Target, a G domain-containing protein from Suillus: MSTNIRNIVIFGESGVGKSSVINLLAGRQVAKTSPDTKHCTLRYEAYNITIRDVPYRIYDTAGVDGNRMDPSGFLDAVTNADKLMKELRDRGGVHLLLYCIKAGRIPPTFITNYRLFYEFFFEEKIPVALIVTHLEREDPMDHWYTRNKGSFDRHAVKCVDHACITAAANLDPKYRKQCNESKEVAMDLIARHQHTVVDWNGGEGWLARFIGKLKDILTGRPSKSDFHGVLTKRCGMEDSLAKRVIQNLQLNG

Starting nanobody: EVQLVESGGGLVQPGGSLRLSCAASGFTFDVYAMSWVRQAPGKGLEWIGRIFGGGYPTYNPSLESLVTISRDNSKNTLYLQMNSLRAEDTATYYCARVGGYGGSSGSLSGLDVWGQGTTVTVSS

Backbone model:
Amino acid sequence: MSTNIRNIVIFGESGVGKSSVINLLAGRQVAKTSPDTKHCTLRYEAYNITIRDVPYRIYDTAGVDGNRMDPSGFLDAVTNADKLMKELRDRGGVHLLLYCIKAGRIPPTFITNYRLFYEFFFEEKIPVALIVTHLEREDPMDHWYTRNKGSFDRHAVKCVDHACITAAANLDPKYRKQCNESKEVAMDLIARHQHTVVDWNGGEGWLARFIGKLKDILTGRPSKSDFHGVLTKRCGMEDSLAKRVIQNLQLNG
Amino acid sequence: EVQLVESGGGLVQPGGSLRLSCAASGFTFDVYAMSWVRQAPGKGLEWIGRIFGGGYPTYNPSLESLVTISRDNSKNTLYLQMNSLRAEDTATYYCARVGGYGGSSGSLSGLDVWGQGTTVTVSS
Repeated sequence: MSTNIRNIVIFGESGVGKSSVINLLAGRQVAKTSPDTKHCTLRYEAYNITIRDVPYRIYDTAGVDGNRMDPSGFLDAVTNADKLMKELRDRGGVHLLLYCIKAGRIPPTFITNYRLFYEFFFEEKIPVALIVTHLEREDPMDHWYTRNKGSFDRHAVKCVDHACITAAANLDPKYRKQCNESKEVAMDLIARHQHTVVDWNGGEGWLARFIGKLKDILTGRPSKSDFHGVLTKRCGMEDSLAKRVIQNLQLNG
Repeated sequence: EVQLVESGGGLVQPGGSLRLSCAASGFTFDVYAMSWVRQAPGKGLEWIGRIFGGGYPTYNPSLESLVTISRDNSKNTLYLQMNSLRAEDTATYYCARVGGYGGSSGSLSGLDVWGQGTTVTVSS
């Protein structure tokens, strides 16, 4: 591979500051606010950013804002997951996950998003680091992580690294030093992982495995014909495999 | 083994200058922030400053006009340049790696690896 581009997925709940983190790293406004939360789980926008002379492609990827999905959201998440996996395969895979959370109480959806991305989509094969945002009022900002590490340990969260930052570029001028330092903190974290070697691309049957895991957060039941259409027409799944996937789900129970 | 070894300390006359070095080994130096800390005899630890992997320094405001922190990532070496030295700058000077990633200056917390220190004495 002659490009030397490193692919990173940043994920998290709406409003946690994913776009602001991307803009902080880029040093200019390149990422826009999140799309409408309905039907957007696993949709992505990709950005090419150079960090300390190393090119990265960063996927700003929508998480889930609740602990469950309705059938319509589930079908869209399946479609979006297939598209994201195909994109990542075409680009040589992914080397680091950035789980973006907002400072404060750890929300109930924290474990759901951790499971959705780290465990279900990436099958525990890609290292994940935490980015905690909105810490301009902590001094030092890393103090938040120290206080909350016990909670992460209780949930068996397997993060390899963390950054405690403020990414809001237009805050009160009294926070400008913290924003400048936050850029450096985030860049150091990303650079530490630039040489991580990950030999994983989901392999054969990944979509079926992902769907099997995703049902754990599904409420209700999609119609069999809608689901079959998603699997065969949107995702390109072979007809007999699609029928087995639908049959194996036990969607009502 | 992660190691930090300071050098360049010694006896200096008031008004003089000194450059301390810190040789790092056993880790990927250029992606870790590094700090200088000093301890005068009988006193507590005083944070001098921090420099991020890309070379961006931050300083204790009370020392900012007296010191310059730099790094040479190709040599895995951290530097502290001190000018216009005074008797109160007599201390043991330590380099330390920042293991916890916070955005704030002025903290001794999160320093996970320390050198043995090098002693600077400022005396007539």

The site centered on a helical surface bearing the target's Glu181, Glu184, Val185, Asp188, Ala191 and Arg192, beside a loop containing Pro140. The nanobody's CDR1 and CDR2 lay against the helical surface, while CDR3 reached the loop. Residues are numbered sequentially along each chain. All structures and binding effects were computed, and none was tested by experiment.

The binder mutation Val31Ile was predicted to impair binding severely. In CDR1, valine had rested against the target's Ala191 and Arg192. Isoleucine added only a methylene group, yet the variant could not be placed reliably, and the contacts did not reveal why.

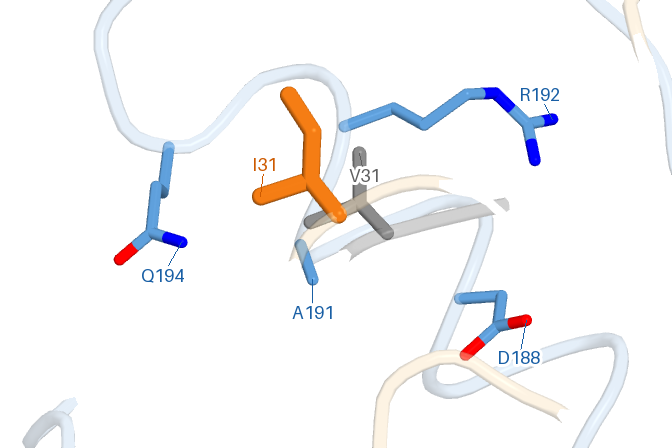
Val31Ile near the target's Ala191 and Arg192, with the old side chain gray, the new one orange and target residues blue. In every panel, a dashed line is a polar contact in that particular model; some don't hold up in repeat predictions, and the text doesn't count them.

Val31Arg + Ser104Lys greatly underperformed the starting design in silico. No dependable binding arrangement emerged. Arginine may have been repelled by the target's Arg192, or lysine may have been too long where CDR3's serine had met the target's Pro140.

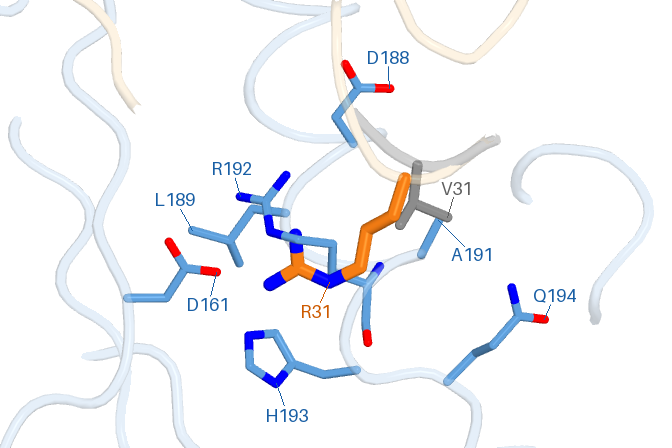
Val31Arg, overlaid on the earlier pose, near the target's Asp188, Ala191 and Arg192.

With Phe52Asn + Gly102Ser, predicted affinity decreased sharply. The CDR2 phenylalanine had spanned the target's Glu181, Glu184, Val185 and Asp188, whereas the CDR3 glycine had only grazed its Asp142. Losing the broad ring plausibly explained the uncertain docking, although the mutations were not separated.

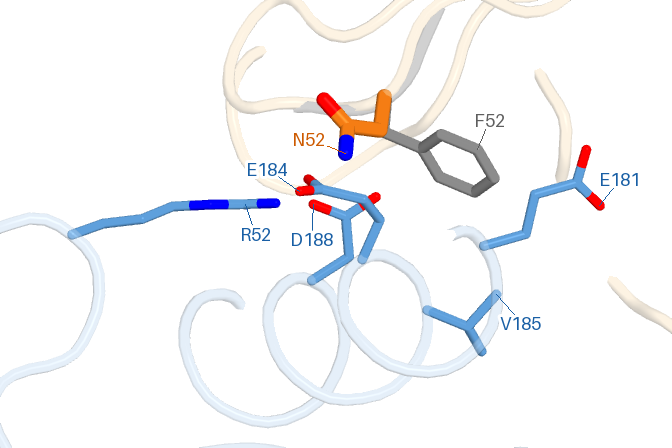
Phe52Asn, overlaid on the earlier pose, near the target's Glu181, Glu184, Val185 and Asp188.

Val31Thr + Ala33Ser left predicted binding about the same. Threonine, shaped like valine, preserved contact with the target's Ala191 and Arg192, and Ser33 gained a hydrogen bond to the target's Asp188. The cost of stripping water from the hydroxyls may have offset that bond. The starting design remained the running best.

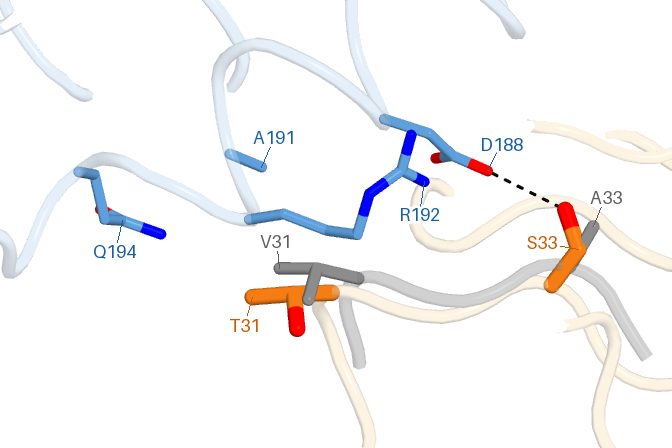
Val31Thr + Ala33Ser beside the target's Asp188, Ala191 and Arg192.

Gly53Ser + Pro57Thr, both in CDR2, was predicted to strengthen binding and became the running best. Serine kept glycine's backbone hydrogen bond to the target's Asp188 and added side-chain bonds to the target's Arg52 and Asp188. A hydroxyl can both donate and accept, which suited these oppositely charged partners. Position 57 made no lasting contact before or after, so serine was the likelier contributor, though replacing proline could have altered the loop.

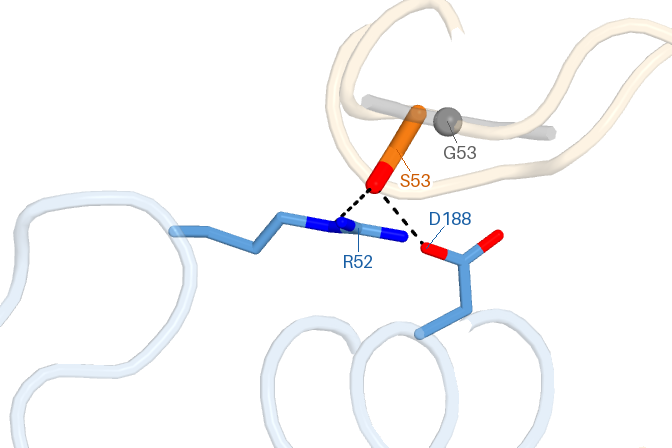
Gly53Ser with the target's Arg52 and Asp188.

Tyr56Leu + Ser105His underperformed the running best in silico. Leucine, like tyrosine, leaned on the target's Glu184, while position 105 still only brushed the surface around the target's Asp139 and Glu181. Such similar contacts left the decline unexplained.

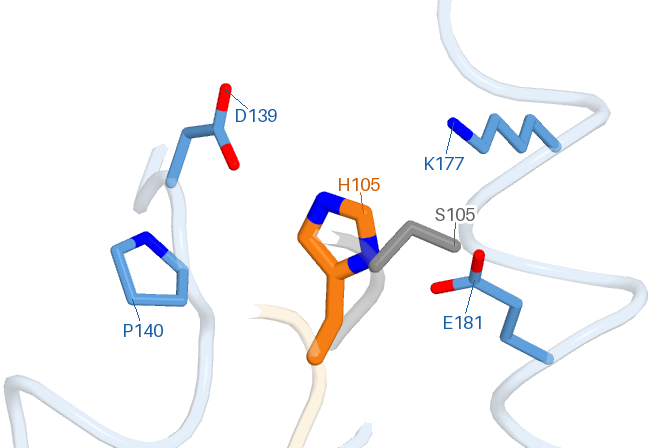
Ser105His near the target's Asp139, Pro140, Lys177 and Glu181.

Arg50Ser + Thr58Val made little difference to predicted affinity and was not retained. Neither residue at binder position 50 touched the target consistently. Valine sat against the target's Glu181 as threonine had, suggesting that this hydroxyl was dispensable.

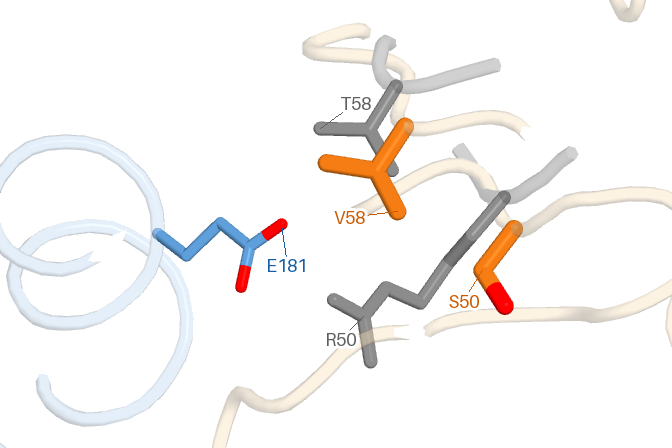
Arg50Ser + Thr58Val with the target's Glu181.

Gly54Trp + Ser104Ile was predicted to weaken binding greatly. Glycine had skirted the target's Arg52 and Asp188, and serine its Asp139, Pro140, Met141 and Glu181. The bulky replacements yielded no credible complex, perhaps because these light contacts had left little spare room.

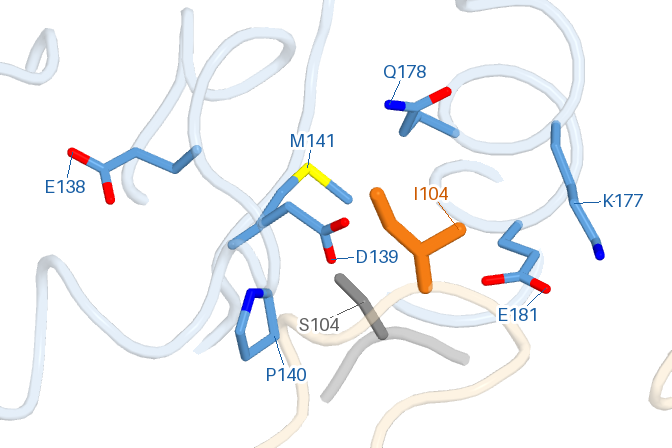
Ser104Ile near the target's Asp139, Pro140, Met141 and Glu181.

Predicted affinity also decreased steeply with Ser53Lys + Gly103Lys. The variant, which found no clear docking position, gave up the hydroxyl bonded to the target's Arg52 and Asp188 and enlarged a glycine near its Asp142 and Val185. Positive charge might seem suited to an acidic site, but local fit apparently mattered more.

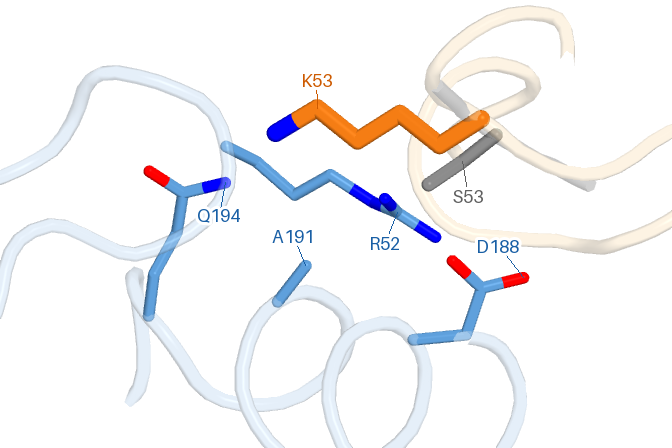
Ser53Lys, overlaid on the earlier pose, near the target's Arg52 and Asp188.

Tyr101Gly outperformed the running best in silico and replaced it. The CDR3 tyrosine had lain against the target's His162; glycine instead used its backbone to hydrogen-bond with the target's Asp161 and His162. The binder's Ser104 also gained a bond to the backbone of the target's Asp142. Removing the ring probably let the loop settle where its polar groups could pair.

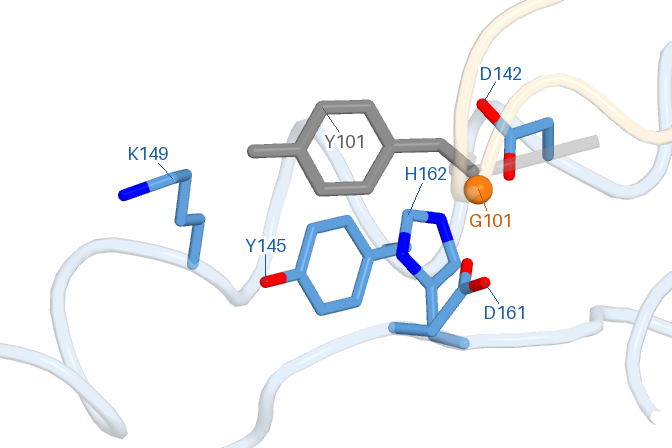
Tyr101Gly near the target's Asp142, Asp161 and His162.

Val31Ile + Ala33Gly was predicted to improve binding, and both mutations were carried forward. Isoleucine rested on the target's Ala191 but no longer on Arg192, while position 33 stayed in marginal contact with its Asp188. Farther away, the binder's Ser107 gained a hydrogen bond to the target's Asp142. Because Val31Ile alone had fared badly in the starting design, its effect evidently depended on context: Gly33 or the intervening mutations may have made room for it.

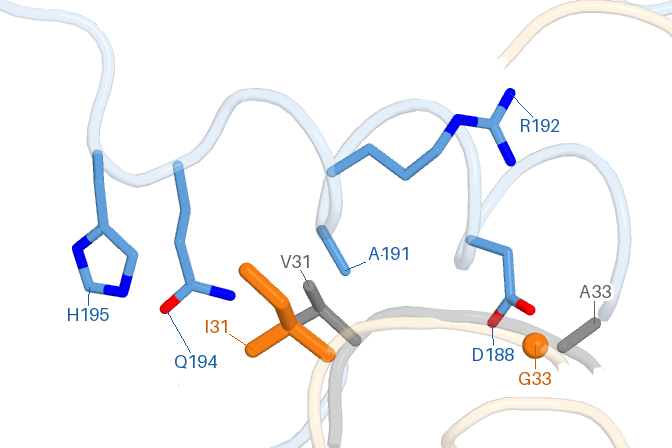
Val31Ile + Ala33Gly beside the target's Asp188, Ala191 and Arg192.

Phe52Val + Gly99Gln underperformed the new running best by a wide margin in silico, and its placement was uncertain. Valine probably could not cover the target's Glu184, Val185 and Asp188 as the ring had. Glutamine may also have crowded CDR3 near the target's Arg192, which glycine had scarcely reached.

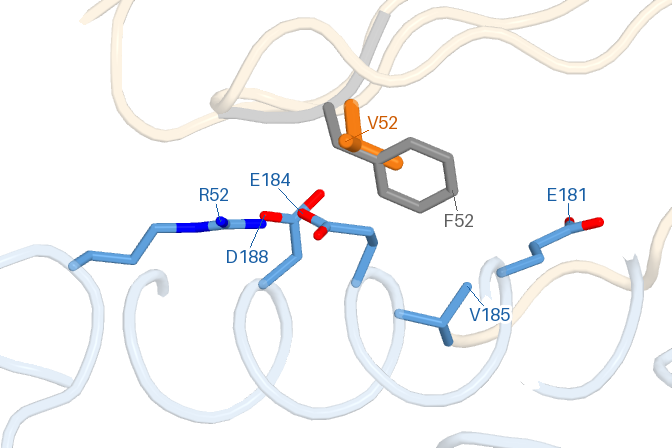
Phe52Val near the target's Glu184, Val185 and Asp188.

Ile31Leu + Tyr56Asn was roughly neutral in silico and was set aside. Leucine extended from the target's Ala191 to its Gln194 and His195, and asparagine added a hydrogen bond to the existing contact with its Glu184. Meanwhile CDR3 gained bonds to the target's His162 and Thr146 but lost contacts with Met141 and Asp142, so the changes may have canceled.

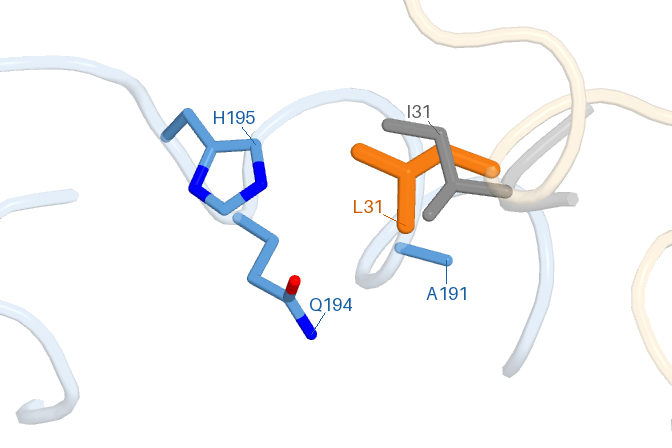
Ile31Leu with the target's Ala191, Gln194 and His195.

Predicted affinity held about level with Tyr56His + Thr58Ile, and the running best stood. Histidine maintained contact with the target's Glu184, and isoleucine met its Glu181 more fully than threonine had. Any benefit may have been offset as the binder's Ser104 and Ser107 lost contacts with the target's Asp142.

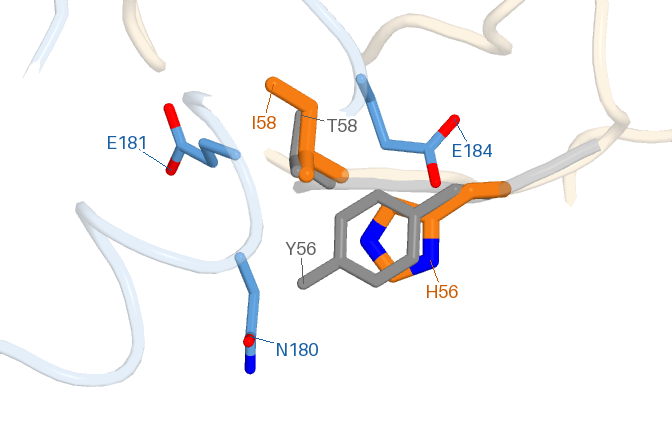
Tyr56His + Thr58Ile with the target's Asn180, Glu181 and Glu184.

The best design overall carried Val31Ile + Ala33Gly + Gly53Ser + Pro57Thr + Tyr101Gly and far outperformed the start in silico, with a confidently modeled interface.

Final nanobody: EVQLVESGGGLVQPGGSLRLSCAASGFTFDIYGMSWVRQAPGKGLEWIGRIFSGGYTTYNPSLESLVTISRDNSKNTLYLQMNSLRAEDTATYYCARVGGGGGSSGSLSGLDVWGQGTTVTVSS

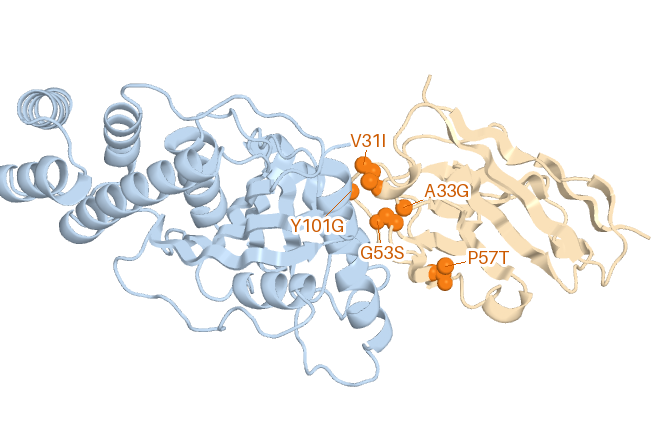
The whole final complex, with the target pale blue, the binder pale orange and side chains that differ from the start as orange spheres.

Along the target's helical surface, the predictions favored an aromatic ring at binder position 52 over Glu184, Val185 and Asp188, and a small hydroxyl side chain at 53 linking the target's Arg52 and Asp188. An aliphatic residue at 31, accompanied by Gly33, covered the target's Ala191, while Tyr32 met its Arg192. Positions 56 and 58 accepted several side chains. In CDR3, the models preferred small residues: glycines at 101 and 102 offered backbone bonds to the target's Asp161 and His162, and serines at 104, 105, 107 and 109 collectively bonded to its Met141, Asp142 and Glu181. The changes to avoid, judging from paired mutations, were shrinking Phe52 and placing bulky or long, positively charged side chains at the small residues of CDR2 and CDR3.